Nanobody replacements against an EthD domain-containing protein

Target, an EthD domain-containing protein: MTVNATVLYPTEADATFDLDYYLKTHMPLVSKNWSKYGLKSWQVIQYQTAPDGSKPYNIGALLTWESADGLKNALAGEEAATVFGDVPNFSNKSPIFIAGDIVGTS

Starting nanobody binder, numbered sequentially along its chain: QVQLQESGGGLVQAGGSLRLSCTTSGFTSDFGYLSWFRQAPGEEREFVGRIFLILGATRYADSVKGRFTISRDNAKNTFYLQMNSLKTEDTAVYYCAAKDMLSGDEYWGQGTQVTVSS

Backbone model:
């Protein structure tokens, strides 16, 4: 069963985020290191302000994996230190990381 | 003000089991990892295993794979190293170390002695 991992970077007064680096360097690094574990695709979202005026997250990434075991193996692999260790190069805030089964598509 | 304290070391016979604890205080990062290392007299410190704080993924050295398990209890701010099927070569001082991957800061405990007798 395919799974999603969602990475969210918060909107905070002192938060900085280098979107160009994220798209041109970090996400290709992620693909390079994690494709062997079944990472199929990723999408990066620059969030808009919600209708109630709030914006809890600025940037998100949706990663689609072939299986839960693939995601688990990627996180347990040697490459995880490289992928997560790159975060300070584009963000001064820690991401929120959640995952789950993809239980429906169109 | 980050402090790590290992406990649960002691003397155990080969084939036995032991659970080490690493109690943390002041370490509030959700973006990092906790590692266990060990060091026998006259040897370099050896990686044992690691748990990533995001999603709880674990990684182990080949020498302990299948015998050792890392877990966490968030309510107690404590990480565990469950050691099964112990061998005399597992005798060492065991250290926990925490890393904040955003700041790069790294924190070490004082160590706990594990002695495995034949």
């Amino acid at each position: 069963m395919t799974v999603n991992a969602t990475v969210l970077y918060p909107t905070e007064a002192d938060a900085t985020f280098d979107l160009d680096y994220y798209l041109k360097t970090h996400m290709p690094l992620v693909s390079k290191n994690w494709s062997k574990y079944g990472l199929k695709s990723w999408q990066v979202i620059q969030y808009q302000t919600a209708p109630d005026g709030s914006k809890p997250y600025n940037i998100g990434a949706l990663l689609t994996w072939e299986s839960a075991d693939g995601l688990k193996n990627a996180l347990a692999g040697e490459e995880a230190a490289t992928v997560f260790g790159d975060v300070p190069n584009f963000s001064n805030k820690s991401p929120i990381f959640i995952a789950g089964d993809i239980v429906g598509t169109s | 003000q980050v402090q790590l304290q290992e406990s649960g070391g002691g003397l155990v016979q080969a084939g036995g089991s032991l659970r080490l604890s690493c109690t943390t205080s002041g370490f509030t990062s959700d973006f990092g990892y906790l590692s266990w290392f060990r060091q026998a007299p006259g040897e370099e410190r050896e990686f044992v295993g690691r748990i990533f704080l995001i999603l709880g993924a674990t990684r182990y050295a080949d020498s302990v794979k299948g015998r050792f398990t890392i877990s966490r209890d968030n309510a107690k701010n404590t990480f565990y190293l469950q050691m099964n099927s112990l061998k005399t070569e597992d005798t060492a001082v065991y250290y926990c170390a925490a890393k904040d991957m955003l700041s790069g800061d790294e924190y070490w405990g004082q160590g706990t002695q594990v002695t495995v007798s034949s």

All structures and binding effects described here are computed predictions, and none is an experimental measurement.

1. What does L102->T do to the starting design, our first template? In the binder's CDR3 loop, L102 rests against target V87. Prediction: Binding is computed to be far weaker, and the template stays. The variant cannot be placed reliably on the target, so its contacts are unknown. Threonine is shorter than leucine and carries a hydroxyl, which probably makes it a poor partner for the nonpolar valine.

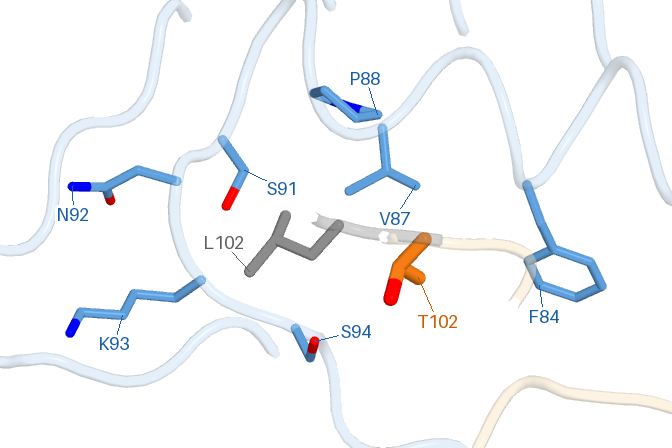
L102->T near target F84, V87, P88 and S94, with the old side chain in gray, the new one in orange and target residues in blue. Each close-up shows one of several predicted models, with close polar atoms joined by dashes; the text goes by what most predictions agree on, which may be fewer bonds.

2. How does L102->I fare? The binder leucine that touches target V87 becomes its isomer, which branches closer to the backbone. Prediction: The variant is predicted to bind more tightly and becomes the template. I102 keeps V87 and also reaches target F84, P88 and S94. Since size and hydrophobicity hardly change, the likely advantage is a shape that fits this patch more closely.

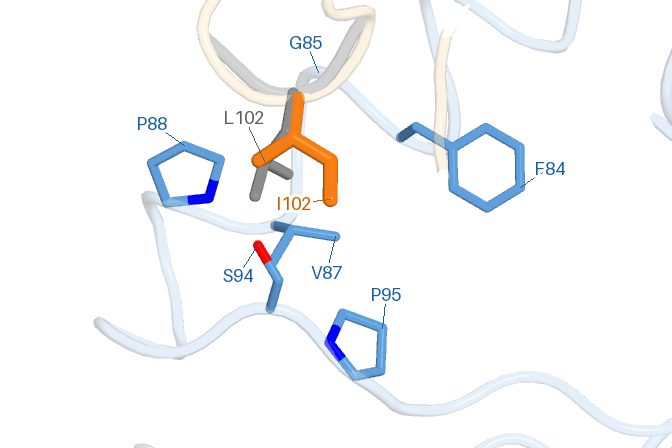
L102->I beside target F84, V87, P88 and S94, with the old binder overlaid on the new pose.

3. What follows from adding a hydroxyl with F31->Y? Binder F31, in CDR1, lies against target F84, P95 and F97. Prediction: The replacement is computed to be unfavorable, so F31 stays. Y31 touches target F84, S94 and P95 and hydrogen-bonds to the P95 backbone, but it leaves F97, and binder F52 loses target A76. The new bond may not repay the cost of bringing a polar group into largely nonpolar surroundings.

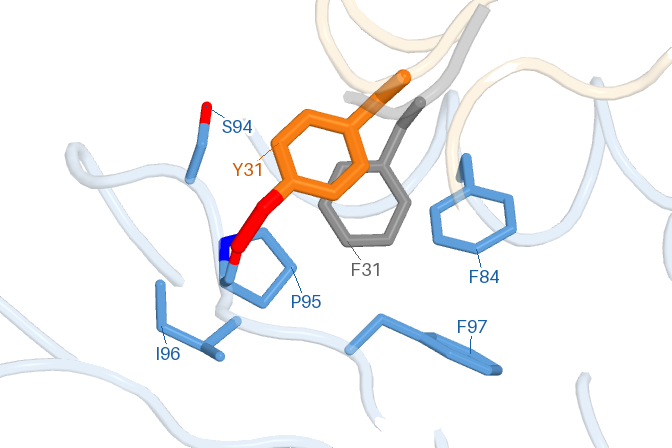
F31->Y with target F84, S94, P95, I96 and F97.

4. How does an aromatic ring do in CDR3, with I102->F? The template's I102 contacts target F84, V87, P88 and S94. Prediction: There is a large predicted loss, and I102 is retained. F102 still meets V87, P88 and S94, but trades F84 for target N92 and K93. Although binder L55 gains target A99, binder M101 loses target A80 and A81 and its backbone hydrogen bond with G85. Accommodating the ring seems to pull the neighboring residue away from the target helix.

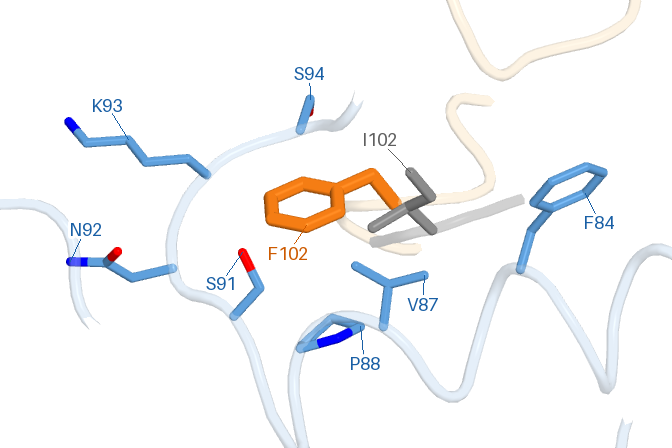
I102->F among target F84, V87, P88, N92, K93 and S94.

5. What is the effect of I102->Y? A ring bearing a hydroxyl replaces the binder isoleucine that sits against target F84, V87, P88 and S94. Prediction: Predicted binding is much weaker, leaving the template as it is. No dependable bound arrangement emerges from which to read contacts. Phenylalanine also does badly here, suggesting that the bulky, rigid ring is a problem with or without the hydroxyl.

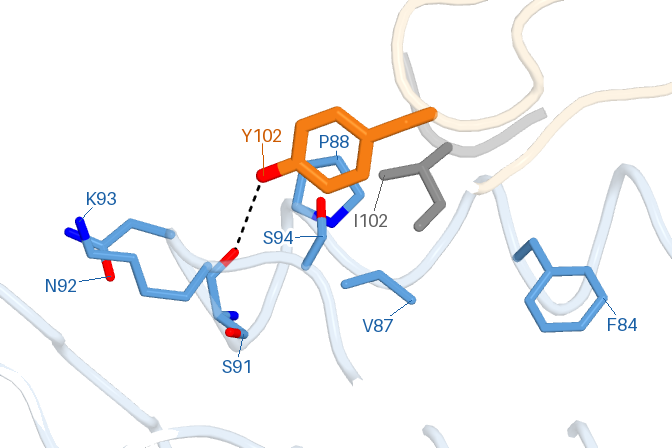
I102->Y near target F84, V87, P88 and S94.

6. What happens with I102->M? The binder's branched side chain against target F84, V87, P88 and S94 gives way to a flexible, unbranched one. Prediction: Computed binding is about the same, and the template keeps I102. M102 touches target V87, N92, K93 and S94. Elsewhere, binder D30 gains a hydrogen bond to target S94, and binder F31 and F52 pick up V87 and F84, respectively. In exchange, binder L55 loses target L71, and M101 loses A80 and the G85 backbone bond. These gains and losses plausibly cancel.

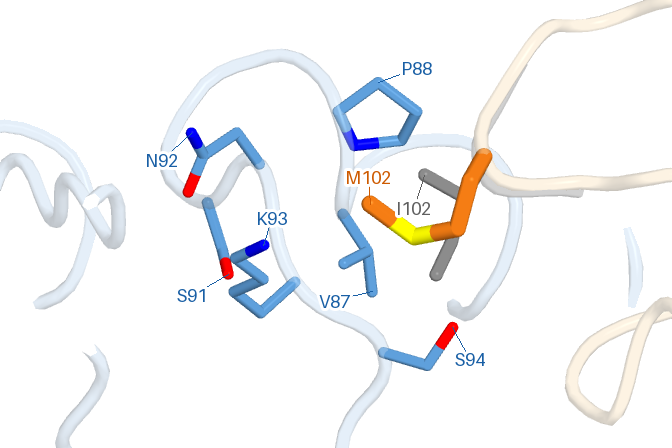
I102->M beside target V87, N92, K93 and S94, with the old binder superimposed on the new pose.

7. What comes of L34->Y/M101->L? Binder L34, in CDR1, has no consistent target contact, while M101, in CDR3, touches target A80, A81 and F84 and shares a backbone hydrogen bond with G85. Prediction: The pair is computed to be favorable, and both replacements enter the template. Y34 likewise makes no lasting contact, L101 preserves the methionine's interactions, and binder L55 gains target K72. Leucine may cover the helix with less flexibility to lose, or tyrosine may support the binder's loops, but the trial cannot assign the gain to either.

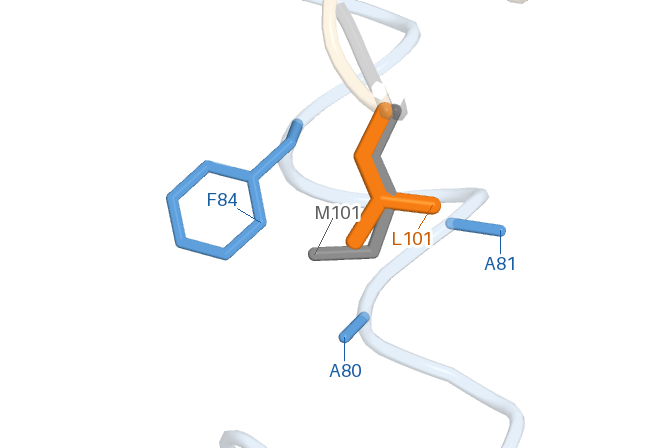
M101->L against target A80, A81 and F84.

8. Where does Y34->L/I102->L lead? Both binder positions return to their starting residues, from a Y34 without regular target contact and an I102 that now touches target F84, V87 and P88. Prediction: This variant is predicted to bind far more weakly and is set aside. L34 stays off the target, while L102 meets F84, V87 and S94 but misses P88. Binder F52 shifts from target A76 to F84, and binder L55 loses target K72. The result agrees with the preference for isoleucine in trial 2, though position 34 may also contribute.

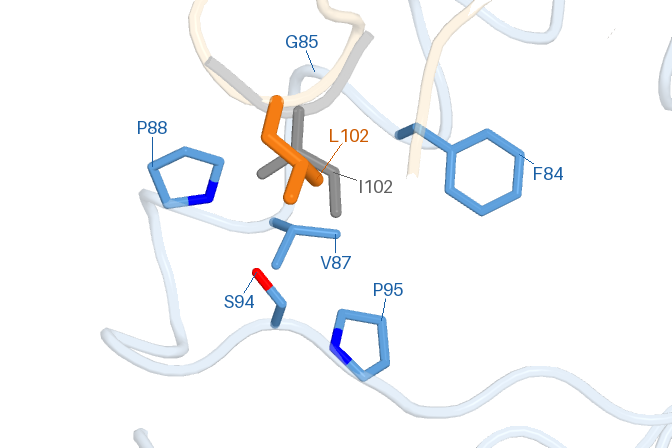
I102->L with target F84, V87, P88 and S94.

9. How does I102->Y behave now that the template carries Y34 and L101? The binder's I102 lies against target F84, V87 and P88. Prediction: The replacement is expected to hurt greatly, so isoleucine remains. As in trial 5, the modelled complex is too uncertain to interpret. The changes at positions 34 and 101 apparently do nothing to make this site accept tyrosine.

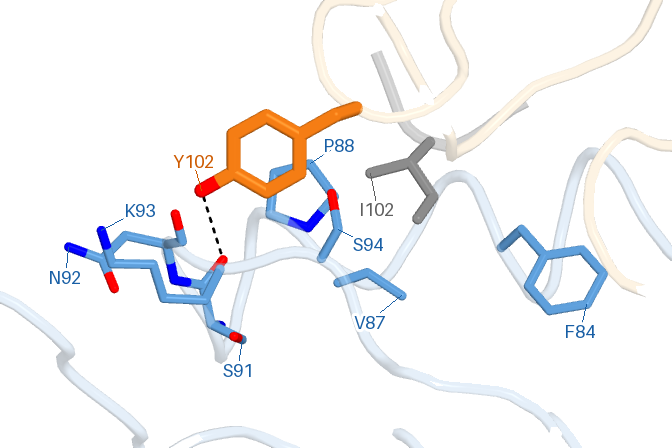
I102->Y alongside target F84, V87, P88 and S94.

10. What does moving a branch point do in CDR2, with I54->L? Binder I54 contacts target L75 and F97. Prediction: A predicted gain makes this variant the template. L54 holds on to L75 and F97 and adds target F84. Branching farther from the backbone probably lets the same nonpolar volume fill the space between these helix and strand residues more fully.

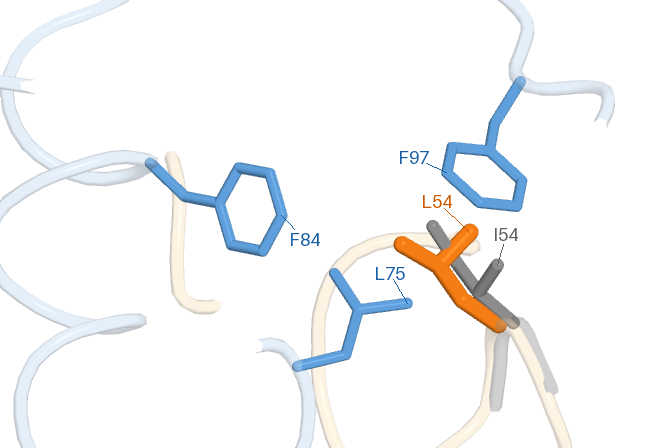
I54->L among target L75, F84 and F97.

11. What is the result of D30->S/L101->I? Binder D30, in CDR1, has no persistent target contact, whereas L101 covers target A80, A81 and F84 and makes the backbone bond with G85. Prediction: The pair is computed to be strongly unfavorable, and neither replacement is kept. S30 remains unengaged, and I101 retains A80 and F84 but loses A81 and the hydrogen bond. A branch next to the backbone may hinder the loop's close approach to the helix, although an effect of removing the charge at position 30 cannot be excluded.

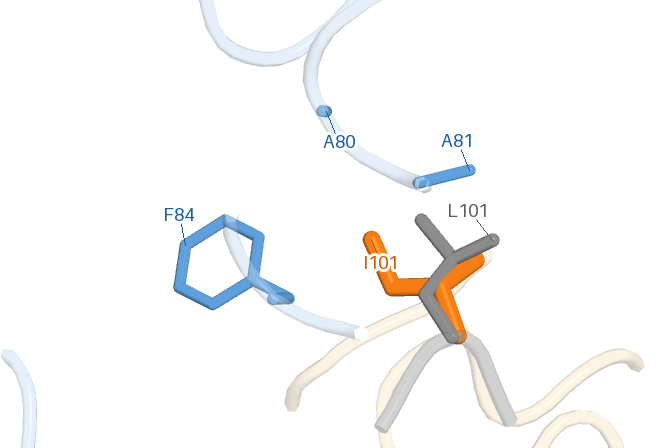
L101->I beside target A80, A81 and F84.

12. Does S103->T alter binding? Binder S103 follows I102 in CDR3 and makes no sustained contact with the target. Prediction: Predicted binding is essentially unchanged, and the template keeps serine. T103 finds no regular partner either, so its extra methyl group probably lies outside the interface.

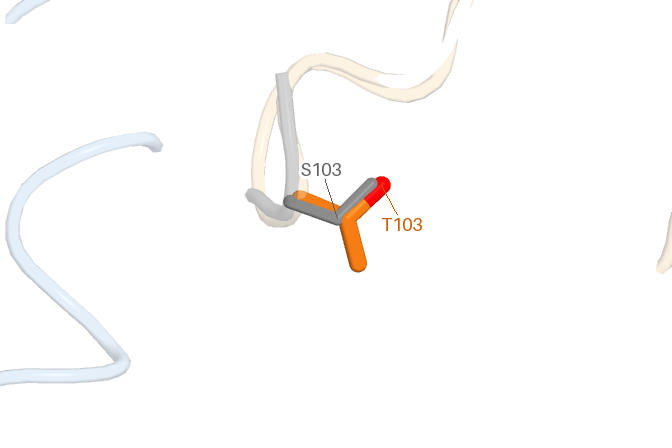
S103->T, with no target residue near enough to be drawn.

13. How does the interface respond to L55->H? Binder L55, in CDR2, nestles against target L71, K72, L75 and F97. Prediction: Binding is expected to be much weaker, so L55 stays. H55 keeps K72 and L75 but gives up L71 and F97. A flat, polar imidazole seems a poor substitute for leucine in bridging the hydrophobic side chains of the target's helix and strand.

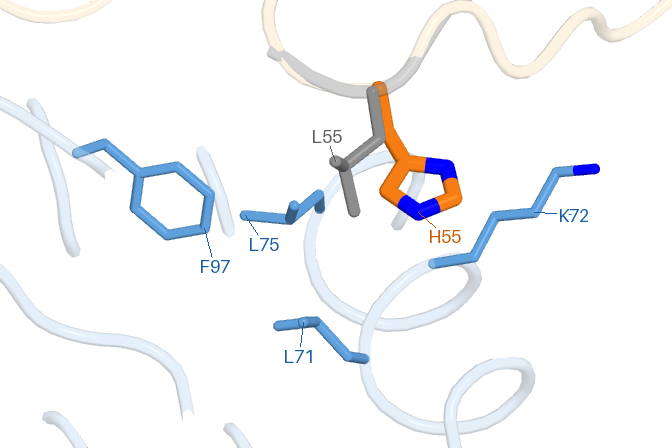
L55->H with target L71, K72, L75 and F97.

14. What does a larger side chain bring, with L54->W? The template's L54 touches target L75, F84 and F97. Prediction: The predicted loss is large, and leucine is retained. W54 keeps L75 and F97 and extends to target I98 and A99, but leaves F84. Binder R50 gains a hydrogen bond to the target A76 backbone and a salt bridge with E78, while binder F52 moves from A76 to F84. The indole may be too large for the space leucine fills, forcing a rearrangement that the added contacts do not offset.

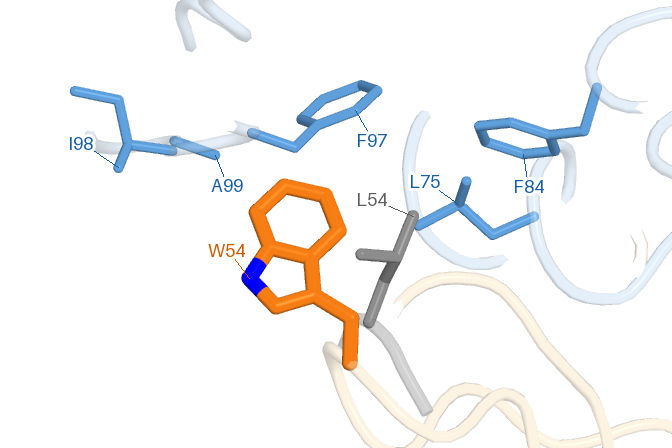
L54->W among target L75, F84, F97, I98 and A99.

15. What happens when CDR1 and CDR3 change together, in F31->N/I102->Y? Binder F31 contacts target F84, P95 and F97, and binder I102 contacts F84, V87 and P88. Prediction: The combination is predicted to bind far more weakly, and the template stands. Its position on the target is too uncertain to give contacts. Tyrosine at 102 is already very unfavorable alone, so the share due to N31 is unknown, though a small polar amide is unlikely to replace the packing of a phenyl ring.

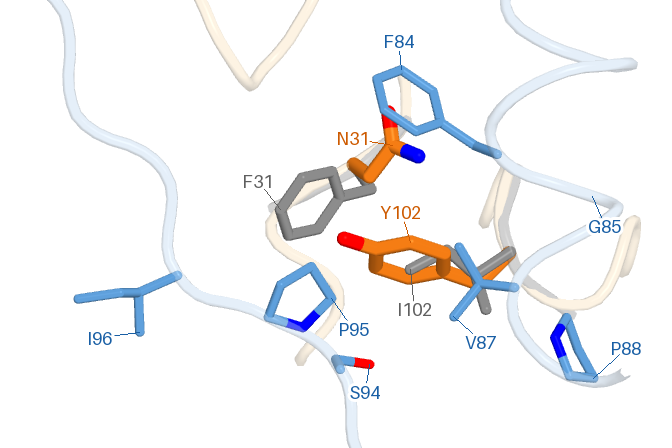
F31->N/I102->Y near target F84, V87, P88 and P95, with the variant overlaid on the earlier design's pose.

16. How does F31->Y fare in a template that now includes Y34, L54 and L101? Binder F31 still rests on target F84, P95 and F97. Prediction: The replacement is computed to be highly unfavorable and is dropped. Y31 keeps those contacts and hydrogen-bonds to the backbone of P95 and F97, and binder R50 gains a salt bridge with target E78. However, binder L54 loses target L75 and F84, and binder F52 trades A76 for F84. Satisfying the hydroxyl may shift the binder at the expense of CDR2 packing, which is also disturbed in trial 3.

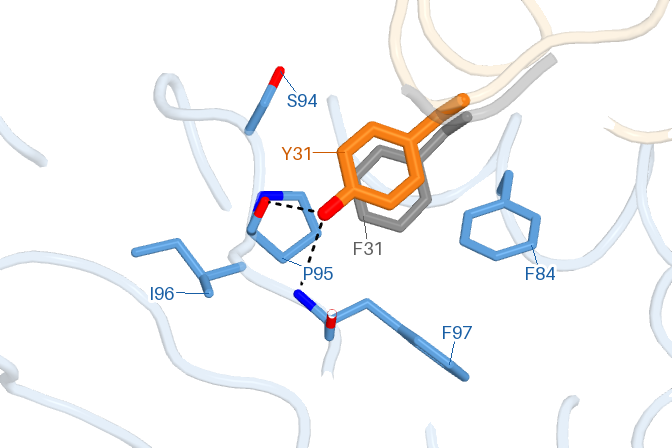
F31->Y beside target F84, P95 and F97.

17. What is the effect of F52->L/R59->K? Both of these binder CDR2 residues touch target A76. Prediction: Together they are expected to hurt severely, and the template is unchanged. L52 contacts target L75 instead, K59 forms a salt bridge with target E78, and binder R50 gains a hydrogen bond to the A76 backbone. Lost packing around A76 may outweigh the new polar interactions, but neither replacement is tested alone.

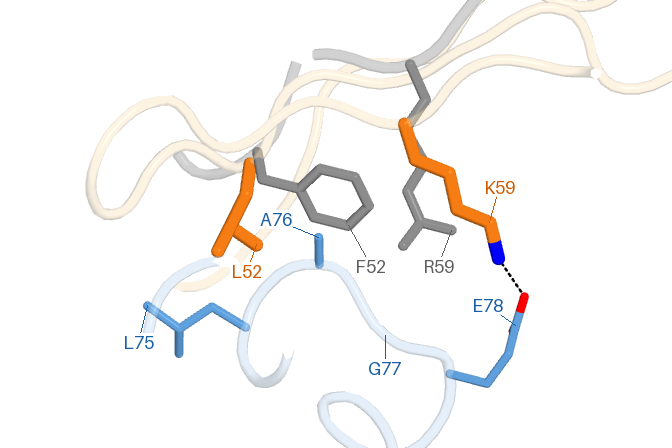
F52->L/R59->K with target L75, A76, G77 and E78.

The best design overall is the template from trial 10. It carries L34->Y/I54->L/M101->L/L102->I, is predicted to bind far more tightly than the starting nanobody, and has a confidently modelled interface.

Final nanobody: QVQLQESGGGLVQAGGSLRLSCTTSGFTSDFGYYSWFRQAPGEEREFVGRIFLLLGATRYADSVKGRFTISRDNAKNTFYLQMNSLKTEDTAVYYCAAKDLISGDEYWGQGTQVTVSS

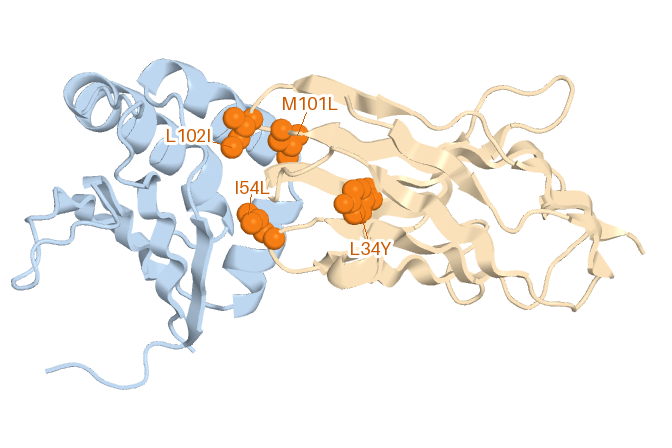
The whole final complex, with the target in pale blue, the binder in pale orange and side chains that differ from the start as orange spheres.

The predictions favor a binder that fits nonpolar side chains closely around target F84 and F97 and along the nearby helices. In CDR1, they favor phenylalanine at 31, against target F84, P95 and F97. In CDR2, they favor leucine at 54, against target L75, F84 and F97, and at 55, against L71, K72, L75 and F97. Binder A57 touches target K72, and binder F52 and R59, tested only as a pair, are best left in place on target A76.

In CDR3, the favored arrangement has leucine at 101 on target A80, A81 and F84, with its backbone bonded to G85, although its advantage over methionine is seen only together with binder Y34. Position 102 calls for a medium-sized, nonaromatic, hydrophobic side chain: isoleucine meets target F84, V87 and P88, and methionine does about as well in the template where it is tried. Position 103 accepts serine or threonine.

The predictions argue against threonine or aromatic rings at binder position 102, tryptophan at 54, histidine at 55 and tyrosine at 31. Added hydrogen bonds and salt bridges do not improve predicted binding in variants that give up existing packing. Even among isomers the favored shape depends on the site, with leucine preferred at 54 and isoleucine at 102.